# Fitting a nanobody to a HIT family hydrolase

An aspartate projects from a helix of the target, a HIT family hydrolase from Parvibaculaceae, carrying a negative charge beside a phenylalanine and a leucine. Next to this helix runs a strand with backbone groups open to hydrogen bonding.

Target sequence: MTWVFWQLAEWRLPQIKAESIAKPSPFETMAEDVWVAQTANAFAIEVVKEKLAPVHLLVISKERYATILDVPPEVRGEMINFAVDLARTYGVADSGFRLTTNTNPQGAQTVYHVHIHVIGGRQMGWLG

Starting nanobody sequence: EVQLVESGGGLVQAGGSLRLSCVASGIIFDKNLFAWYRQPPGNERDWVATILKDKRNSADSVKGRFTVSRDNAKNTLYLQMNSLEPEDTATYYCWDPGNGIWGQGTLVTVSS

Co-folded model of the target and the binder:
């Protein structure tokens, strides 16, 4: 049962991509009052449900790009710099934090509107 | 059109205090992150402090001595620097990642 479940979940990732692209991004319909910070081309929110760590932010592109591959180089740089500044602001720069952006089905991407997780405030596990 | 102008640098004796100002023009200040960085002579630019709304944090080397603050009515960011040490000698820059701009910097020299 467990092994079959894992295989079925992974097999659905390409279909999840198609479904996500076909409908509005959940990030496009967010009210700006939930943005905790912004730059010219990005904004940040705090993750409040099912947090992965005590500090868990999303840095999200204002323009909808499906994957990091579609993001112009200057906007990619802007998003990374913003994530680092947020990690400093939220007090996880010295203790440690992880930046994660999933890309395409084998990267386990589920929402096709580019976003970078900023995760810190606890001991992270090894990448797997 | 968006500009950052630092002021308040100068020569100060060790143990002294300075307040740096950074006036921002054309910026929506409420949701923008602002930071202070410093570049010691011949060295890389180092992070000093950040402020975002009510959140603030600073580097361990200045914690307890430097305080970042903001006055939204004046579009001004401040760095209060107390108990200055010769190691604090640097050019201090304000940084606005929201617009991708640095100020021109203000020199702080701390003498023994």
């Amino acid at each position: 049962m467990t092994w079959v479940f894992w295989q079925l979940a992974e097999w659905r990732l390409p279909q999840i991509k198609a479904e996500s692209i076909a409908k509005p991004s959940p990030f496009e319909t967010m009210a700006e009052d939930v943005w905790v910070a912004q730059t010219a081309n990005a904004f940040a929110i705090e993750v409040v449900k099912e947090k992965l760590a005590p500090v868990h932010l999303l840095v999200i592109s204002k323009e909808r790009y499906a994957t990091i591959l579609d993001v112009p180089p200057e906007v990619r740089g802007e998003m990374i710099n913003f994530a680092v500044d947020l990690a400093r602001t939220y007090g996880v720069a010295d203790s440690g934090f992880r930046l994660t952006t999933n890309t395409n089905p084998q990267g386990a991407q589920t929402v096709y509107h580019v976003h970078i997780h900023v995760i810190g405030g606890r001991q992270m596990g090894w990448l797997g | 059109e968006v500009q950052l102008v630092e002021s308040g640098g100068g020569l100060v004796q060790a143990g002294g205090s300075l307040r740096l100002s950074c006036v921002a023009s054309g910026i929506i200040f409420d949701k923008n992150l602002f930071a202070w960085y410093r570049q010691p002579p011949g060295n890389e630019r180092d992070w000093v402090a950040t402020i975002l709304k009510d959140k603030r944090n600073s580097a361990d080397s200045v914690k307890g001595r430097f305080t970042v603050s903001r006055d939204n009515a004046k579009n001004t960011l401040y760095l209060q620097m107390n108990s200055l040490e010769p190691e604090d000698t640097a050019t201090y820059y304000c940084w606005d990642p929201g617009n991708g701009i640095w100020g021109q910097g203000t020199l702080v020299t701390v003498s023994s």

All structures and binding effects here are computed rather than measured. Residues are numbered sequentially along each chain, not by an antibody scheme, and mutations are always in the binder.

At the start, the aspartate, target D85, accepts hydrogen bonds from binder Y37 and W95. The binder's CDR2 loop gathers around target T89, while binder K31 in CDR1 and G98 in CDR3 pair their backbones with target Q38 and A40, respectively. Each candidate is built from and compared with the incumbent, the best design so far.

## The helix face and the neighboring backbone

Does P to L at position 97 strengthen or weaken the predicted complex? It does neither, so proline stays. This CDR3 residue already rests against target D85, and leucine extends the contact to target T39 and F82. Touching more surface does not automatically help.

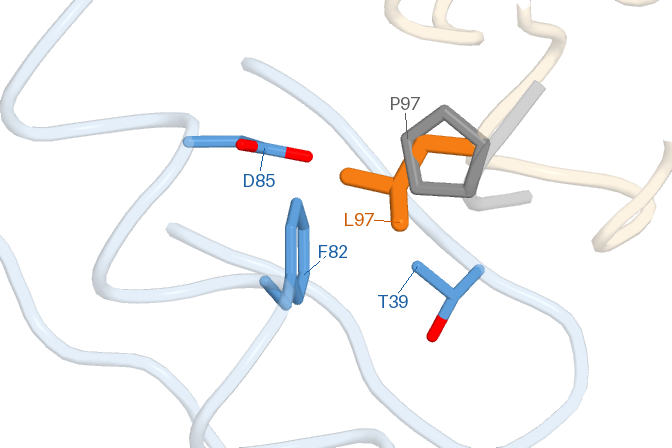
P to L at position 97, with the old side chain in gray, the new one in orange and target T39, F82 and D85 in blue. Throughout, dashed lines are the polar contacts of just the one model drawn; only those that persist from model to model count as bonds in the text.

Does L to I at position 33 weaken or strengthen the modelled association? It strengthens it, and this candidate becomes the incumbent. In CDR1, leucine lies against target D85 and L86; isoleucine keeps those contacts and adds F82. Branching closer to the backbone probably fits this largely hydrophobic patch more snugly.

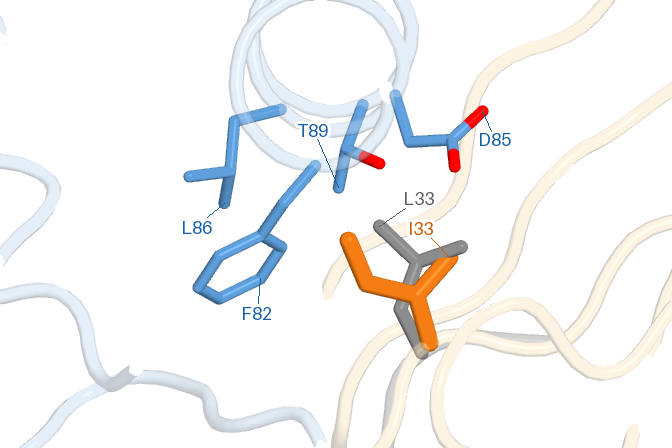
L to I at position 33, with target F82, D85, L86 and T89.

Is the candidate with G to S at position 98 a stronger predicted binder than the incumbent? No, it is about equivalent, and glycine stays. Serine preserves the backbone pairing with target A40 and adds a hydrogen bond to the backbone of target Q38. That bond may only repay the cost of displacing water.

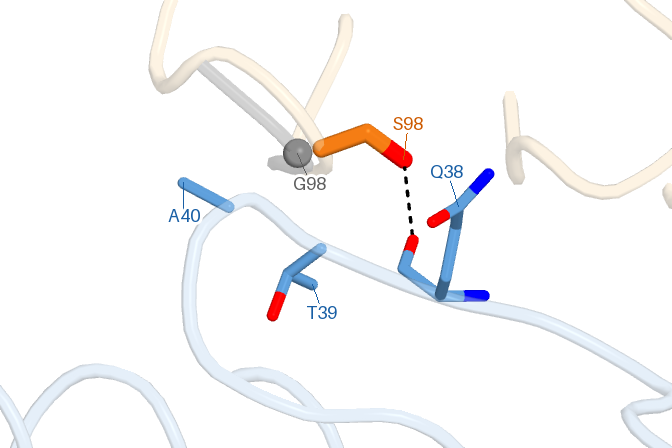
G to S at position 98, with target Q38, T39 and A40.

## The end of the helix and its surroundings

Is L to I at position 52 predicted to compromise binding? Yes, and leucine is retained. Either side chain at this CDR2 position touches target A37 and T89, so the contacts do not explain the loss. The swap that helps at position 33 does not transfer here.

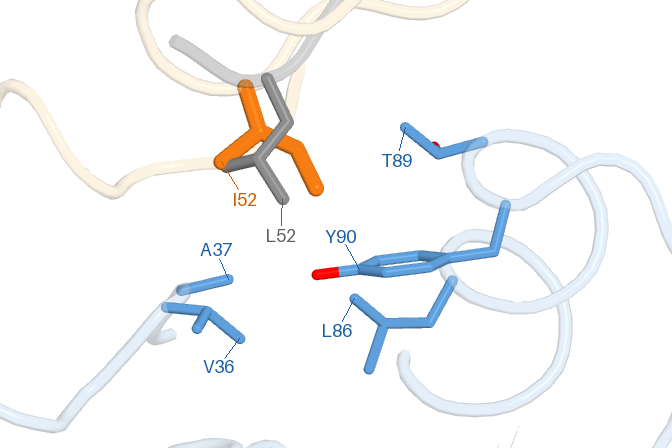
L to I at position 52, with target V36, A37, L86, T89 and Y90.

Would T to I at position 50 with L to F at position 52 bind better or worse than the incumbent? Far worse, by prediction, and neither is kept. Binder T50 and L52 sit against target T89, with L52 also touching A37, but the candidate cannot be placed reliably on the target. Crowding is plausible, though neither mutation can be blamed alone.

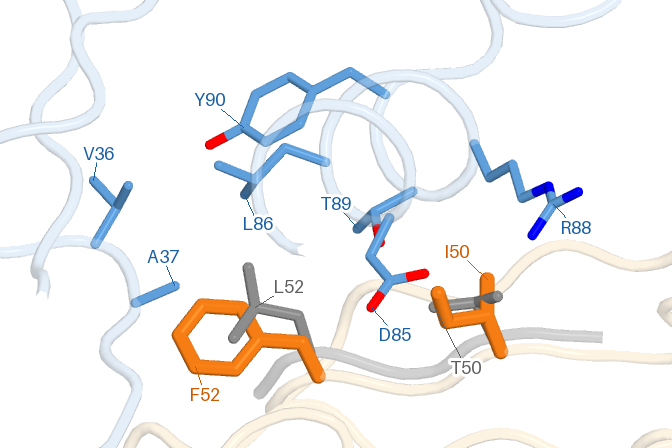
T to I at position 50 and L to F at position 52, with target residues including A37 and T89.

Do T to S at position 50, K to A at position 53 and G to H at position 98 strengthen or weaken the modelled complex? They strengthen it, and all are carried forward. Serine still touches target T89, and position 53 has no lasting contact before or after. Histidine keeps the backbone pairing and lays a side chain along target Q38, T39 and A40, while binder N32 gains a hydrogen bond to Q38. The added coverage could explain the gain, but its contribution is not isolated.

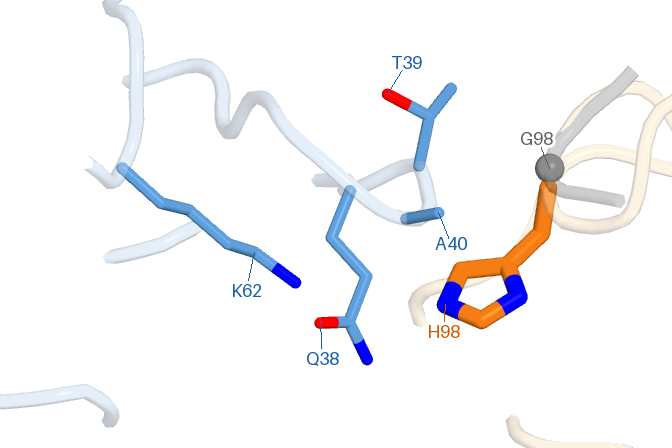
G to H at position 98, with target Q38, T39, A40 and K62.

Do L to F at position 52 and K to T at position 55 weaken or strengthen the predicted association? They weaken it greatly and are discarded. The binder shifts: phenylalanine only grazes target Y90, and threonine loses lysine's contacts with target T89 and Y90. New contacts form along the helix, but binder K31 lets go of target E32 and W35. Changes in CDR2 can thus unseat CDR1.

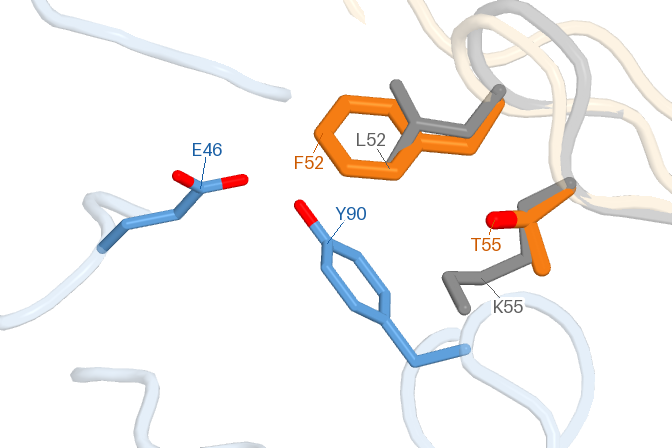
L to F at position 52 and K to T at position 55, with target E46 and Y90 and the old binder laid onto the new pose.

## Across the helix and strand

Is the candidate with I to S at position 33 a stronger predicted binder? No, it is far weaker, so isoleucine stays. Contact with target F82, D85 and L86 gives way to a faint touch on T89. Small, polar serine probably leaves the hydrophobic patch poorly covered.

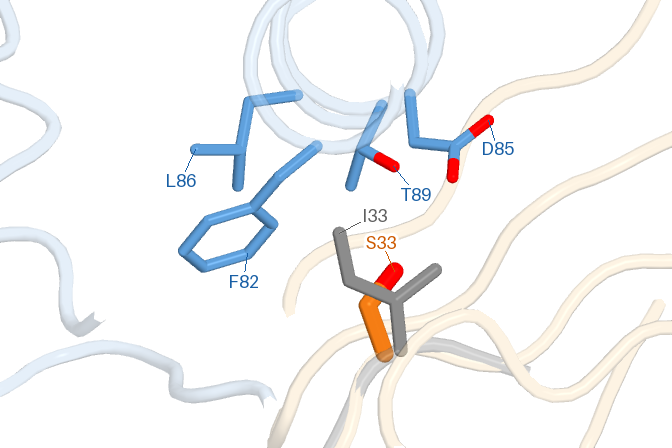
I to S at position 33, with target F82, D85, L86 and T89.

Do N to D at position 32, P to H at position 97 and H to K at position 98 compromise computed binding? Yes, and the incumbent stands. Binder H97 adds a hydrogen bond to target D85 and spreads onto T39, N81 and F82. However, binder D32 loses the bond to target Q38, and K98 retains only the contact with target T39, giving up the backbone pairing. These losses seem to outweigh the gains.

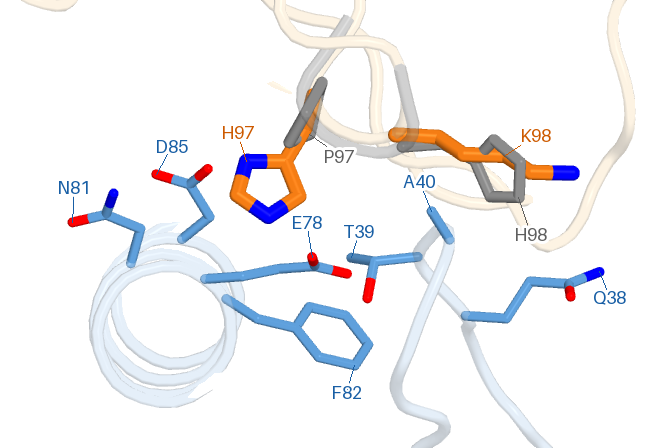
P to H at position 97 and H to K at position 98, with target residues including T39, N81, F82 and D85.

Would K to L at position 55 with P to S at position 97 bind better or worse than the incumbent? Better, in the prediction, and both are adopted. Leucine covers target T89 and Y90 as lysine does, but without a charge to accommodate. Serine replaces proline's packing against target D85 with a hydrogen bond, and binder W95 bonds to D85 too, although binder N32 loses its bond to target Q38. Either mutation, or both, could supply the benefit.

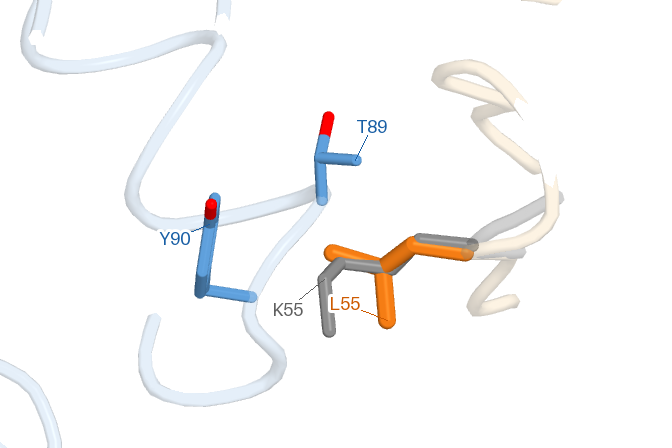
K to L at position 55, with target T89 and Y90.

Do I to N at position 33, S to N at position 50 and L to F at position 55 strengthen or weaken the predicted complex? They weaken it severely and are dropped. The old residues cover the target helix from F82 to Y90, whereas the candidate has no dependable modelled arrangement. A polar amide facing target F82 and L86 is a reasonable suspect, though added bulk near T89 may also matter.

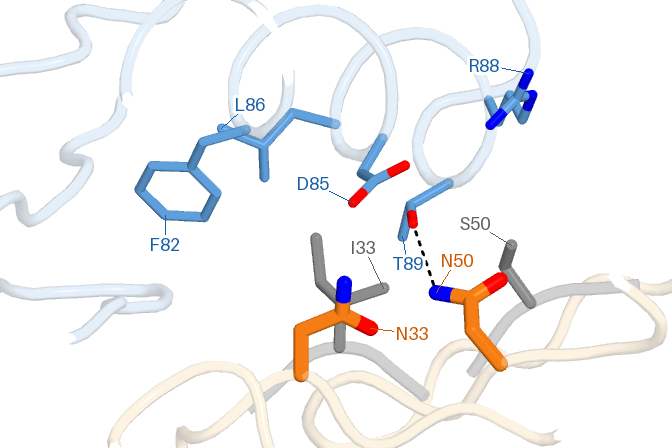
I to N at position 33 and S to N at position 50, with target F82, D85, L86, R88 and T89.

Do I to L at position 33, L to Y at position 55 and N to T at position 57 weaken or strengthen the computed association? They weaken it sharply, leaving the incumbent in place. Position 33 loses target F82, and position 55 keeps Y90 but loses T89. Threonine preserves asparagine's contacts with target T89. The earlier comparison at position 33 suggests that leucine accounts for some of the decline.

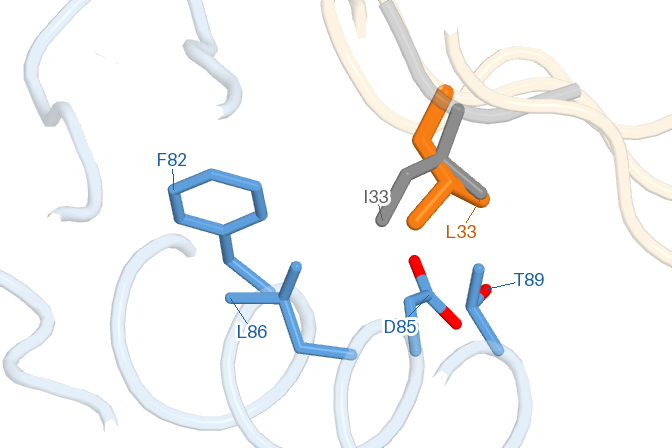
I to L at position 33, with target F82, D85, L86 and T89.

Is the candidate with L to A at position 52 and S to E at position 58 a stronger predicted binder? No, it is much weaker and is set aside. Alanine loses leucine's contact with target A37 and merely brushes T89. Position 58 has no consistent target contact in either form, so lost packing is the likelier cause, though the added charge could contribute.

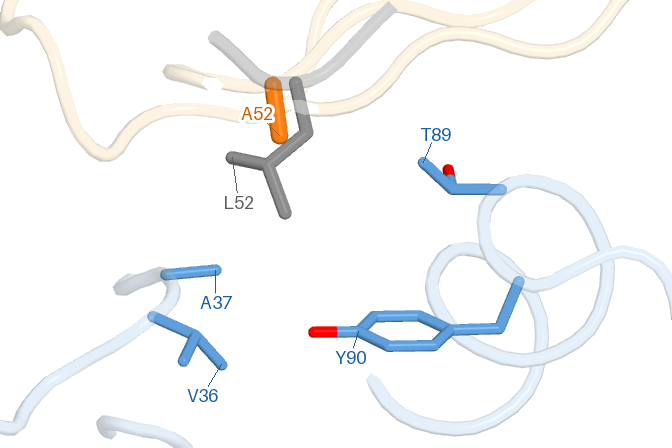
L to A at position 52, with target V36, A37, T89 and Y90.

## The strand edge

Is N to D at position 32, on its own, expected to compromise binding? Yes, so asparagine remains. Both residues only skim target Q38, but hydrogen bonds rearrange elsewhere, and binder W95 and S97 lose theirs to target D85. A negative charge may be unwelcome at a site with several acidic residues; the direct contact offers no explanation.

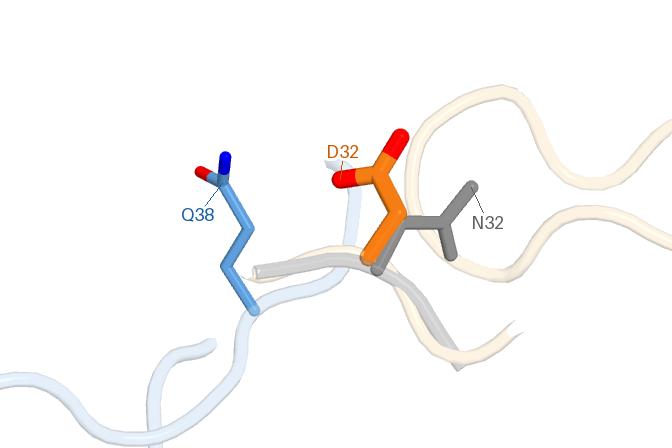
N to D at position 32, with target Q38.

Would K to Q at position 31 with H to L at position 98 bind better or worse than the incumbent? Better, as modelled, making this the new incumbent. Glutamine keeps lysine's contacts with target E32 and W35 through Q38, and adds a further hydrogen bond to Q38. Leucine loses histidine's bond to the target T39 backbone but still lies against Q38 and T39 and pairs with A40. Binder I33 also reaches target A37. The neutral amide may suit this polar edge, but the credit belongs to the pair.

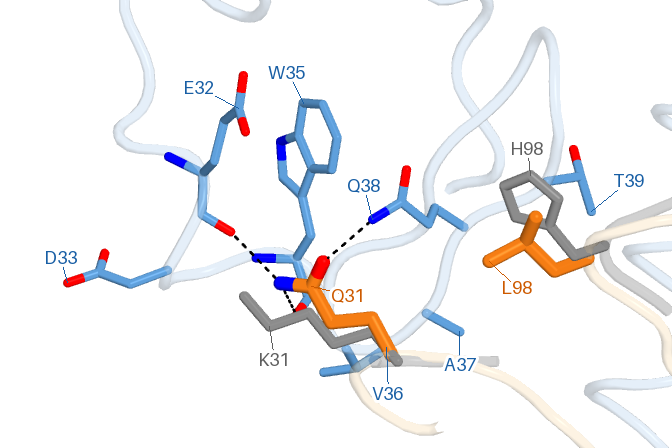
K to Q at position 31 and H to L at position 98, with target residues including E32, W35, Q38 and T39.

## The center and the rim

Does I to K at position 33 strengthen or weaken the predicted complex? It weakens it drastically, and isoleucine stays. Isoleucine nestles among target A37, F82, D85 and L86; with lysine, no trustworthy placement emerges. Although D85 offers an opposite charge, burying lysine among nonpolar neighbors probably costs more than a salt bridge could return.

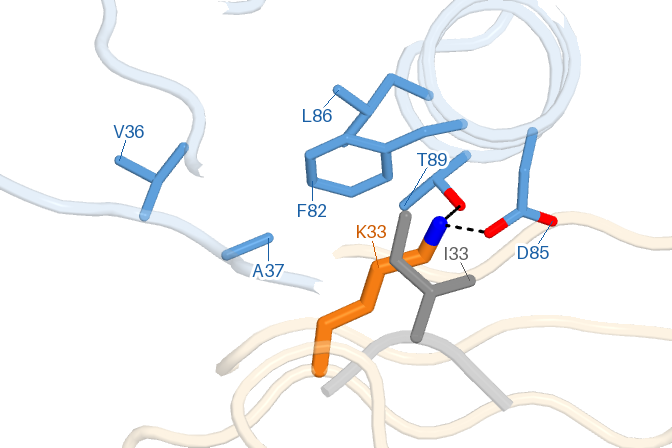
I to K at position 33, with target residues including A37, F82, D85 and L86.

Does N to E at position 57 weaken or strengthen the modelled association? It weakens it and is not kept. Glutamate still touches target T89 and G91 but loses the hydrogen bond to the T89 backbone. The likely reason is that asparagine's amide can donate to a backbone carbonyl, whereas a carboxylate cannot.

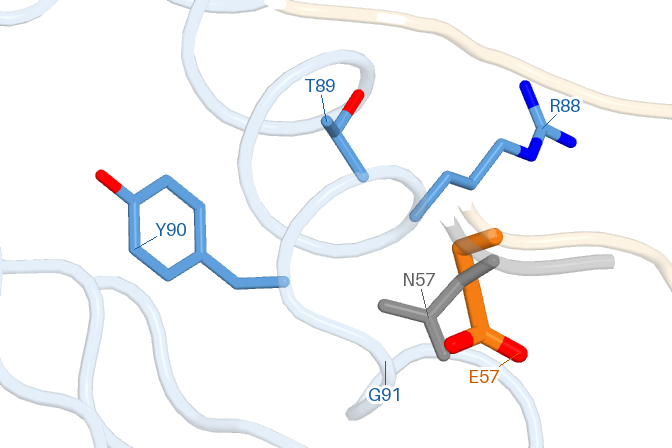
N to E at position 57, with target R88, T89, Y90 and G91.

Is the candidate with S to T at position 50, L to R at position 55 and L to Y at position 98 a stronger predicted binder? No, it is roughly equivalent, and the incumbent holds. The mutated positions keep their contacts, arginine adds a salt bridge to target E46, and tyrosine adds packing against target A40. Elsewhere, contacts with target V36, G91 and D94 are lost, so gains and losses may cancel.

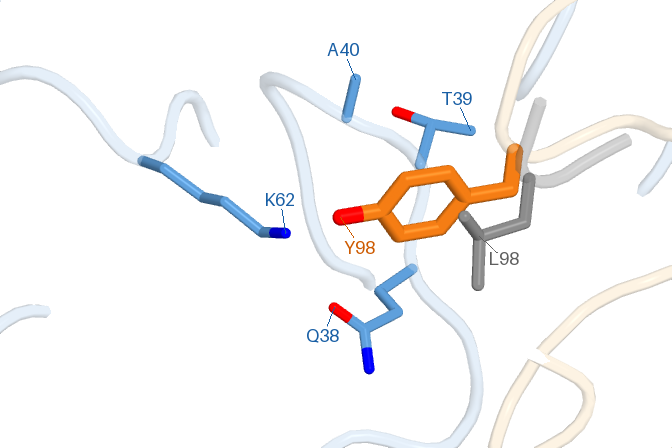
L to Y at position 98, with target Q38, T39, A40 and K62.

## The interface as a whole

The best design carries Q31, I33, S50, A53, L55, S97 and L98. Its predicted binding is far better than that of the starting nanobody, and its interface is modelled with confidence.

Final sequence: EVQLVESGGGLVQAGGSLRLSCVASGIIFDQNIFAWYRQPPGNERDWVASILADLRNSADSVKGRFTVSRDNAKNTLYLQMNSLEPEDTATYYCWDSLNGIWGQGTLVTVSS

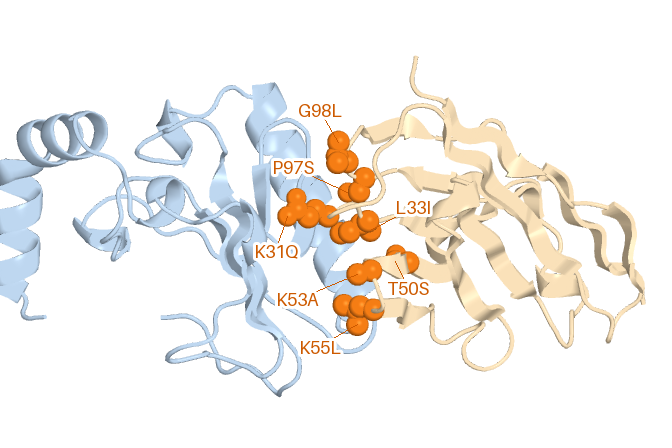
The final complex, with the target in pale blue, the binder in pale orange and side chains that differ from the start as orange spheres.

At the center, the predictions favor hydrophobic side chains of particular shapes: isoleucine at binder position 33, against target A37, F82, D85 and L86, and leucine at position 52, against target A37. Single mutations support both choices, as they support asparagine over an acidic residue at positions 32 and 57.

Evidence from combined mutations favors glutamine at binder position 31 along the strand, a small hydroxyl side chain at 50 beside target T89, and serine at 97 joining binder W95 in bonding to target D85. Position 55 appears to need enough reach to cover target T89 and Y90, while position 98 accepts varied side chains that preserve backbone pairing with target A40.

The predictions argue against polar or charged residues at binder position 33, reshaping the leucine at 52, and negative charge at 32 or 57.